The target is a Gram-negative pili assembly chaperone from Prochlorococcaceae, or possibly one domain of it. Its binding site is mostly helical, with neighbouring loops, and mixes hydrophobic and charged side chains.

Target sequence: MKDLVTTSDTVIGSLCREVDGIRHRCRSLLEAMAKCNDESLSCRLKREFQQLSNRRIVLLETAKDMQSKGIEDKLSIAFLIEISSRPLAL

The binder is a nanobody, numbered sequentially along its chain, and it starts as: QVQLQESGGGLVQAGGSLRLSCAASGSISSLSVMGWYRQAPGKEREFVAAIESSGITDYADSVKGRFTISRDNAKNTVYLQMNSLKPEDTAVYYCAVSTRRGGIRKYWGQGTQVTVSS

The predicted pose of the binder on its target:
């Protein structure tokens, strides 16, 4: 059996990549905040972290809404929910 | 690449039981969803059951209470215990895995025939 990608899997794939990007950026922000001595920069880093954390929650809520409508492939949407549910903590 | 090897299909009388297995080999991330779909002749492929790496499960309404999905994470193997089988369960059953690979990638097995006689 060869790999198959449907139209709905393409949308879910894009959302999975966005979640991955959020997690990567949040990791970098935590590292930068740990090294930061400048209050103004620290405030901006914390604000970006909060914005990304909120965005992850929106993506999780979106994924759960997609799941409830039953349109998307069950395995693919379950995967999106699983990766979106993990906290951003170290 | 991920390769899926299914087993456990066959012929069974209505009311009987079968246990399907699917072993995944190759590179699978620690976060993956494994599951089963089925396709009867002349019908569209339909979802049967899924299990997350955390153990959270989901089932199609038509099989709830009769089928149980489980997995062994150490062996990358998913199982489908099918009880109280009905002729309507007759189909080719496909193992599937969704895993992380530049977003998401889904892999399919070759299928195993399940035939339930009345």
């Amino acid at each position: 059996m060869k790999d198959l990608v449907t139209t709905s899997d393409t949308v879910i794939g894009s959302l999975c990549r966005e979640v991955d990007g959020i997690r990567h950026r949040c990791r970098s922000l935590l590292e930068a905040m740990a090294k930061c001595n400048d209050e103004s920069l620290s405030c901006r880093l914390k604000r970006e972290f909060q914005q990304l954390s909120n965005r992850r929650i929106v993506l999780l809520e979106t994924a759960k809404d997609m799941q409830s409508k039953g349109i998307e492939d069950k395995l693919s949407i379950a995967f999106l929910i699983e990766i979106s549910s993990r906290p951003l903590a170290l | 690449q991920v390769q899926l090897q299914e087993s456990g299909g066959g012929l069974v009388q209505a009311g009987g039981s079968l246990r399907l297995s699917c072993a995944a080999s190759g590179s699978i991330s620690s976060l993956s969803v494994m599951g089963w779909y089925r396709q009867a002749p002349g019908k569209e492929r339909e979802f049967v059951a899924a299990i997350e790496s955390s153990g959270i499960t989901d089932y199609a309404d038509s099989v709830k209470g009769r089928f149980t999905i489980s997995r062994d994470n150490a062996k990358n193997t998913v199982y489908l215990q099918m009880n109280s089988l009905k002729p309507e369960d007759t189909a080719v059953y496909y193992c599937a895995v969704s895993t992380r690979r530049g977003g998401i990638r889904k892999y399919w097995g070759q299928g195993t025939q399940v035939t339930v006689s009345s």

All structures and effects on binding here are computed, not measured. At the outset, binder Val33 lies against target Leu75, Ala78 and Phe79, while binder Arg100 and Lys106 pair with target Asp20 and Asp73, respectively. Each trial makes one replacement in the template, the best design so far, and is compared with it.

Could you tell me whether alanine 96 to serine improves the binder's predicted affinity? No, predicted affinity drops, and the template stays. Ala96, at the base of CDR3, only grazes target Leu75. A hydroxyl may be unwelcome near that leucine, but the variant cannot be placed on the target with confidence, so this explanation is tentative.

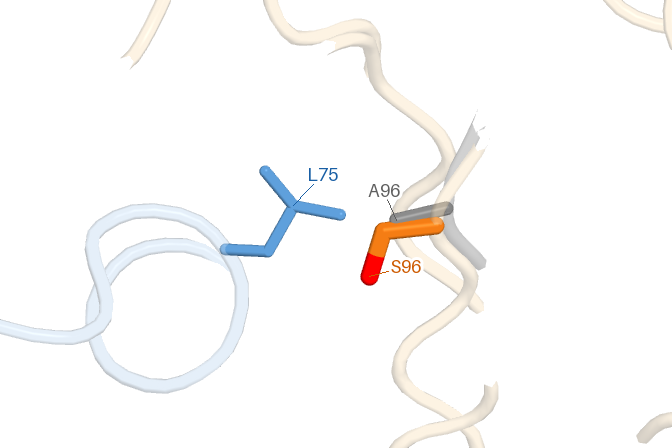
Alanine 96 to serine near target Leu75, with the old side chain gray, the new one orange and target residues blue. Each close-up shows one of several predicted models, with close polar atoms joined by dashes; a bond that most other predictions lack is treated as absent in the text.

Is glutamate 52 to lysine expected to enhance or reduce affinity? It is expected to do neither, so the template is unchanged. Glu52 in CDR2 sits close to the like charge of target Glu82. Lysine turns this into a salt bridge and rests against target Ala78, but binder Ser53 loses a hydrogen bond to Glu82, which may cancel the benefit.

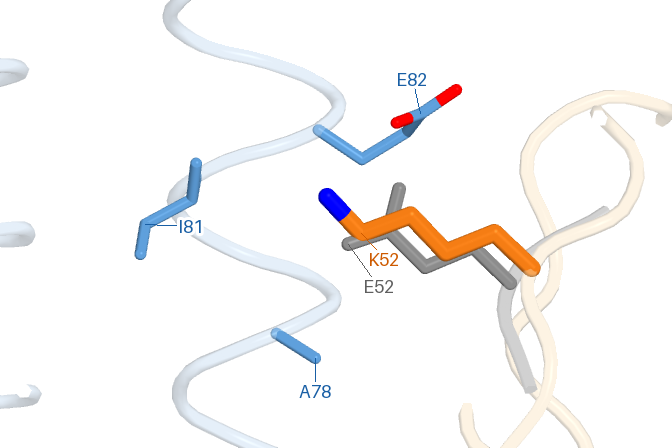
Glutamate 52 to lysine, with target Ala78, Ile81 and Glu82.

Is glutamate 52 to arginine predicted to be a gain-of-affinity replacement? Yes, predicted affinity improves, and Arg52 enters the template. Arginine removes the same repulsion and lies against target Glu82. Since lysine brings no gain, charge reversal alone seems insufficient. Arginine may fit better because it leaves the hydrogen bonding of binder Ser53 intact.

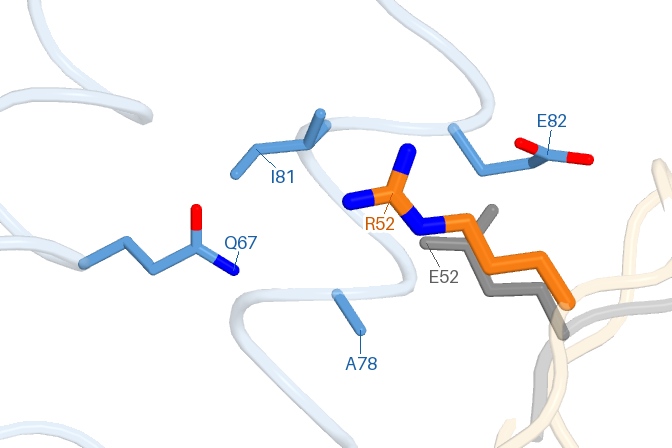
Glutamate 52 to arginine, with target Gln67, Ala78, Ile81 and Glu82.

Does isoleucine 104 to methionine weaken modelled binding? No, it strengthens it, and Met104 is carried forward. In the template, Ile104 of CDR3 contacts target Cys16, Ser76 and Phe79. Methionine keeps these and also reaches target Ile12, probably because a longer, unbranched chain can follow this largely hydrophobic surface. Nearby, binder Arg100 gains contact with target Ile83, and binder Lys106 with target Asp9 and Ser76.

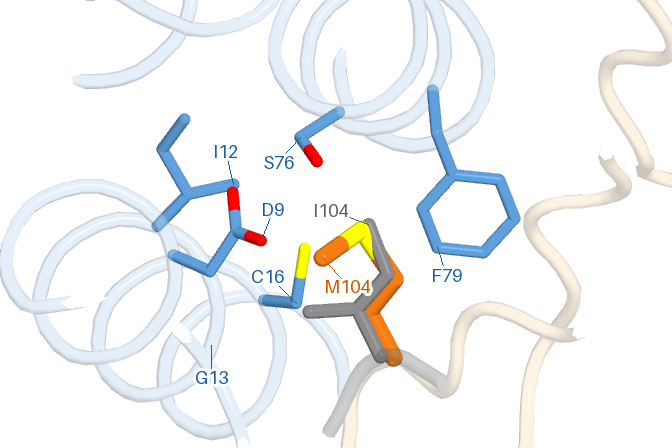
Isoleucine 104 to methionine, with target Ile12, Cys16, Ser76 and Phe79.

Is alanine 96 to lysine predicted to weaken or strengthen association with the target? It weakens the predicted association and is set aside. Where alanine just brushes target Leu75, lysine presses against it and forms a salt bridge with target Asp73. However, binder Ser98, Arg100 and Met104 lose their respective contacts with target Leu75, Ile83 and Ile12. Taken with the serine result, this suggests the position suits a small, nonpolar residue.

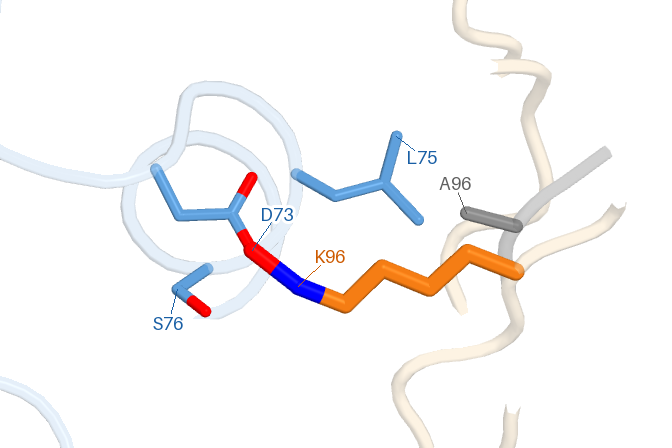
Alanine 96 to lysine, with target Asp73, Leu75 and Ser76.

Can you say whether serine 98 to leucine improves predicted affinity? Yes, it does, and Leu98 joins the template. Ser98 in CDR3 is a small polar residue facing the hydrophobic target residues Leu75 and Phe79. Leucine plausibly covers them better, and it also reaches target Ser76. Binder Phe47 and Ala50 now meet Leu75 and binder Leu31 meets target Leu90, although binder Tyr37 gives up its hydrogen bond to the Leu75 backbone.

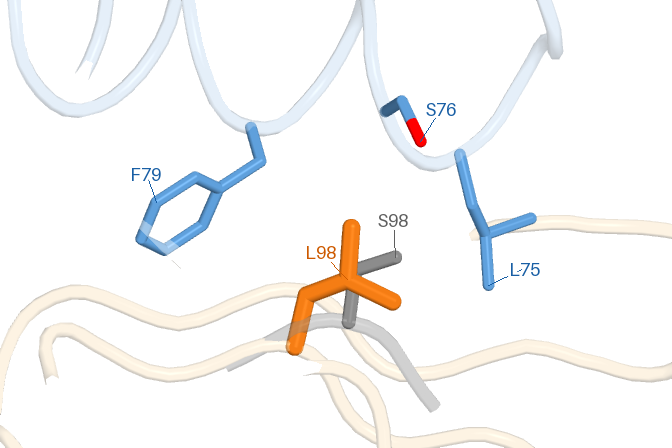
Serine 98 to leucine, with target Leu75, Ser76 and Phe79.

Is arginine 105 to leucine expected to be affinity-enhancing or affinity-reducing? It is expected to be neither, so Arg105 remains. This CDR3 arginine only skims target Leu4 and Thr7, whereas leucine settles against target Val5. The new hydrophobic contact lies at the edge of the site and apparently adds little.

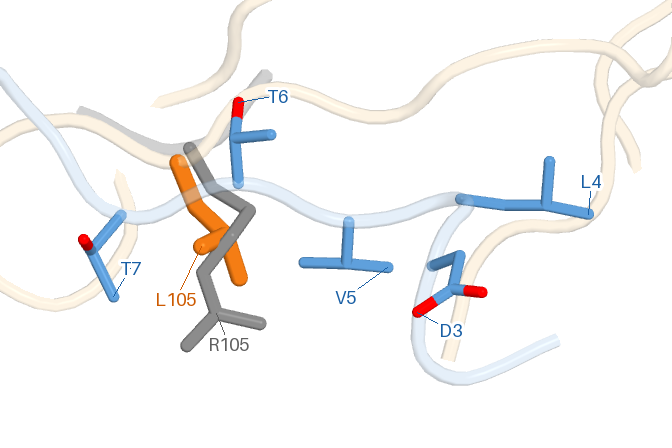
Arginine 105 to leucine, with target Leu4, Val5 and Thr7.

Does lysine 106 to arginine bring a predicted gain in affinity? No, predicted affinity is essentially unchanged, and the template keeps lysine. Lys106 in CDR3 already forms a salt bridge with target Asp73. Arginine preserves it, adding a bridge to target Asp9 and a hydrogen bond to target Ser76. Either positive residue seems to serve, and extra polar contacts need not pay, since forming them means shedding water.

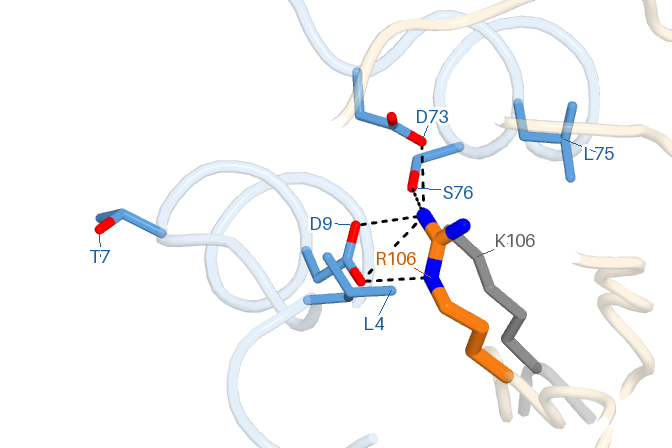
Lysine 106 to arginine, with target Asp9, Asp73 and Ser76.

Does serine 54 to lysine weaken predicted binding? Yes, it does, and the replacement is dropped. Ser54 in CDR2 hydrogen-bonds to target Glu82 through both backbone and side chain, and rests against target Arg86. Lysine hardly reaches Glu82 despite its opposite charge, and binder Phe47 and Ala50 slip off target Leu75. Close hydrogen-bond geometry seems to matter more here than charge.

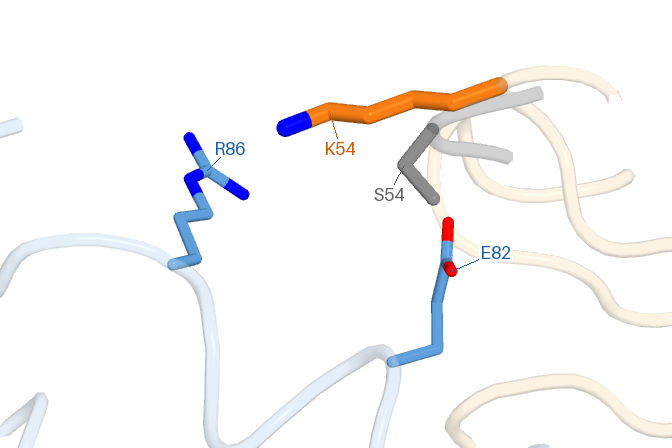
Serine 54 to lysine, with target Glu82 and Arg86.

Does serine 32 to aspartate weaken or strengthen the modelled association? It weakens it greatly, so Ser32 stays. This CDR1 serine lightly touches target Phe79 and Glu82. Aspartate finds no stable partner, and neighbouring binder Leu31 loses target Ile83 and Leu90. A negative charge beside an aromatic ring and another carboxylate is probably costly.

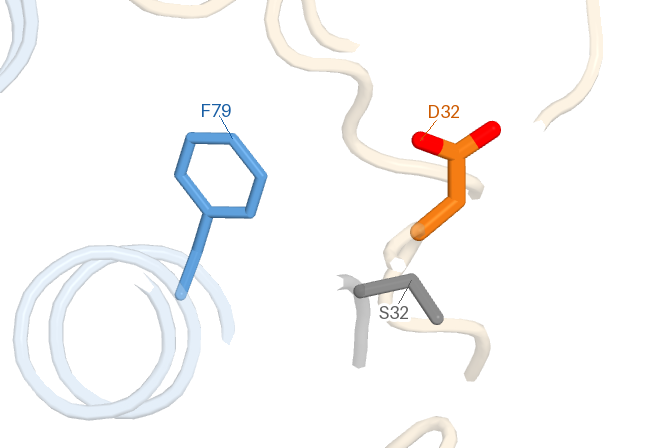
Serine 32 to aspartate, with target Phe79.

Could you tell me whether serine 54 to tyrosine improves predicted affinity? No, predicted affinity falls sharply, and the template is retained. Tyrosine lies against target Arg86 and hydrogen-bonds to it, but gives up serine's bonds to target Glu82. Binder Phe47 and Ala50 again lose target Leu75. Gaining a bond to Arg86 appears to be poor compensation for losing Glu82.

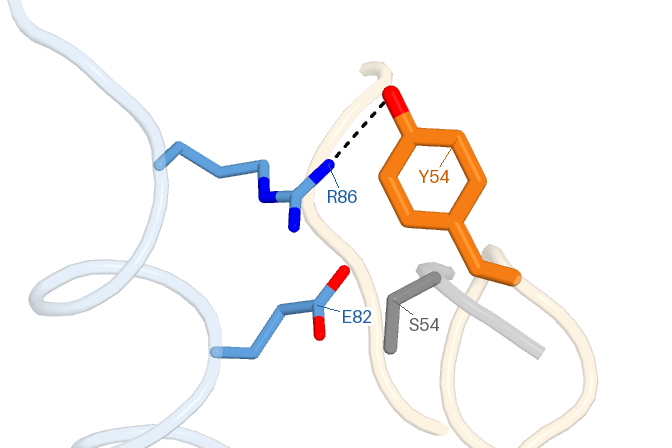
Serine 54 to tyrosine, with target Glu82 and Arg86.

Is aspartate 58 to arginine expected to raise or lower affinity? Neither is expected, and Asp58 is kept. This CDR2 aspartate forms a salt bridge with target Lys74, which arginine trades for contact with target Gln67. Binder Tyr37 also regains its hydrogen bond to the backbone of target Leu75. The bridge seems dispensable, or these gains offset its loss.

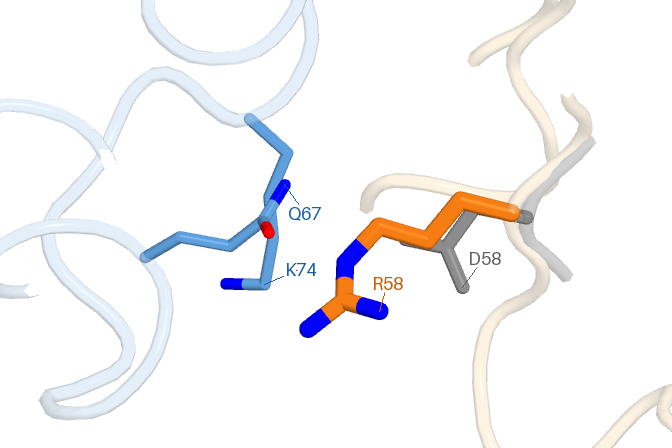
Aspartate 58 to arginine, with target Gln67 and Lys74.

Is glycine 103 to threonine a gain-of-affinity replacement in the predictions? No, it reduces predicted affinity severely and is discarded. Gly103 in CDR3 lies lightly along target Cys16, Arg17, Asp20, Phe79 and Ile83. Threonine retains only a faint touch on Arg17, and binder Ser54 loses contact with target Arg86. Glycine probably allows a close approach or a backbone turn that a branched side chain prevents.

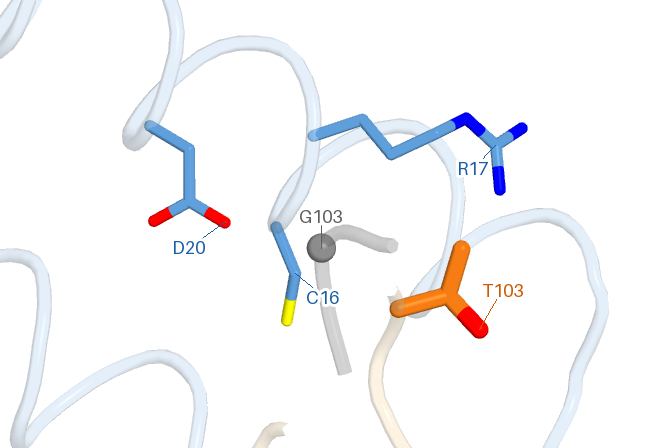
Glycine 103 to threonine, with target Cys16, Arg17 and Asp20.

Does alanine 50 to glycine weaken computed binding? No, computed binding looks unaffected, and the template stands. Ala50 in CDR2 rests against target Leu75, which glycine scarcely touches. The methyl group seems to matter little, perhaps because binder Val33, Tyr37, Phe47 and Leu98 also surround that leucine.

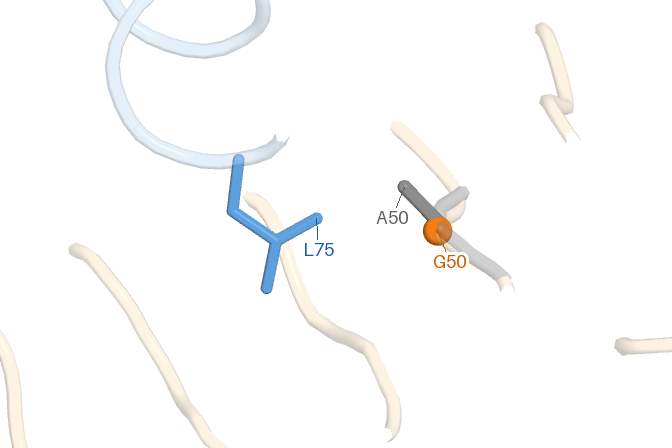
Alanine 50 to glycine, with target Leu75.

Is methionine 104 to isoleucine predicted to weaken or strengthen the association? It weakens the predicted association by a wide margin, so Met104 stays. In the current template, methionine contacts target Thr7, Ile12, Cys16, Ser76 and Phe79, and its backbone hydrogen-bonds to Thr7. Isoleucine keeps only Cys16 and Phe79. This reversal supports the earlier inference that reach and shape matter here, beyond hydrophobicity alone.

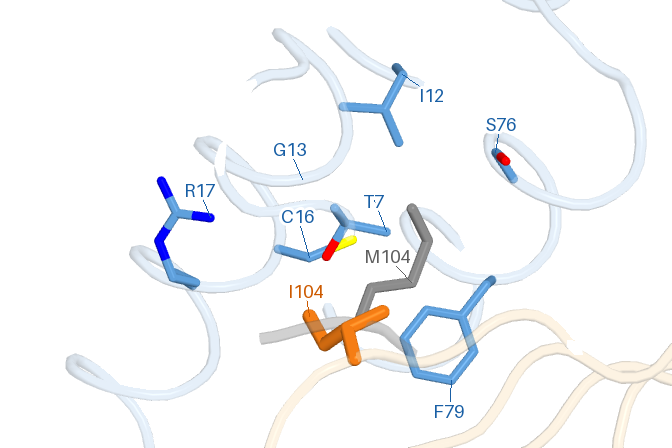
Methionine 104 to isoleucine, with target Thr7, Ile12, Cys16, Ser76 and Phe79.

Can you say whether serine 54 to glycine improves predicted affinity? No, predicted affinity drops steeply, and Ser54 remains. Glycine loses serine's hydrogen bonds to target Glu82 and its contact with target Arg86, while binder Ser53 loses its backbone bond to Glu82. Bulk alone therefore cannot explain the losses at this position. Every replacement tried breaks the bonds to Glu82, suggesting that serine's hydroxyl holds the loop in place.

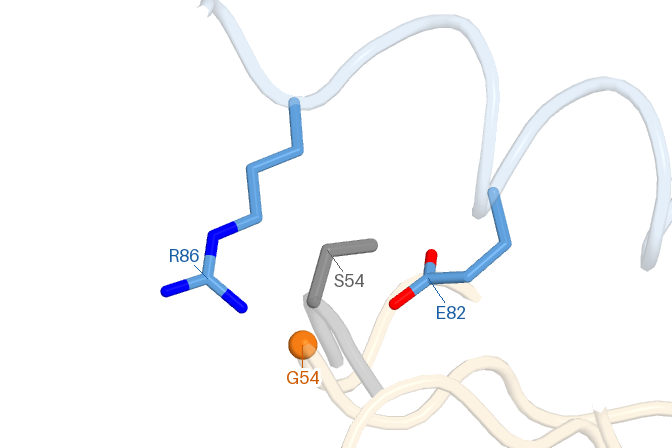
Serine 54 to glycine, with target Glu82 and Arg86.

The best design overall combines glutamate 52 to arginine, isoleucine 104 to methionine and serine 98 to leucine. It is predicted to bind far better than the starting nanobody, with a confidently modelled interface in which Arg52 forms a salt bridge with target Glu82.

Final sequence: QVQLQESGGGLVQAGGSLRLSCAASGSISSLSVMGWYRQAPGKEREFVAAIRSSGITDYADSVKGRFTISRDNAKNTVYLQMNSLKPEDTAVYYCAVLTRRGGMRKYWGQGTQVTVSS

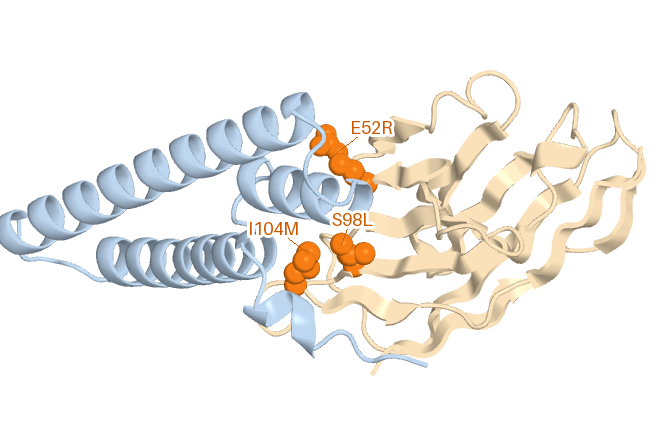
The whole final complex, with the target pale blue, the binder pale orange and side chains that differ from the start as orange spheres.

For this target, the predictions favor hydrophobic cover over Leu75 and Phe79, supplied by binder Leu98 alongside Val33, with Tyr37 and Phe47 flanking Leu75. They also favor a long, flexible methionine at binder position 104, reaching target Ile12 and Cys16. Target Glu82 is best served by arginine at 52 and the hydrogen-bonding serines at 53 and 54. Binder Arg100 pairs with target Asp20, and either lysine or arginine at 106 pairs with target Asp73.

The predictions also favor keeping binder Ser32, Ala96 and Gly103, whose light contacts understate their apparent importance, while positions 50, 58 and 105 tolerate the replacements tried. The changes to avoid are negative charge near target Glu82, polar or long side chains at 96, a branched residue at 103 or 104, and any replacement that sacrifices the hydrogen bonds of Ser54.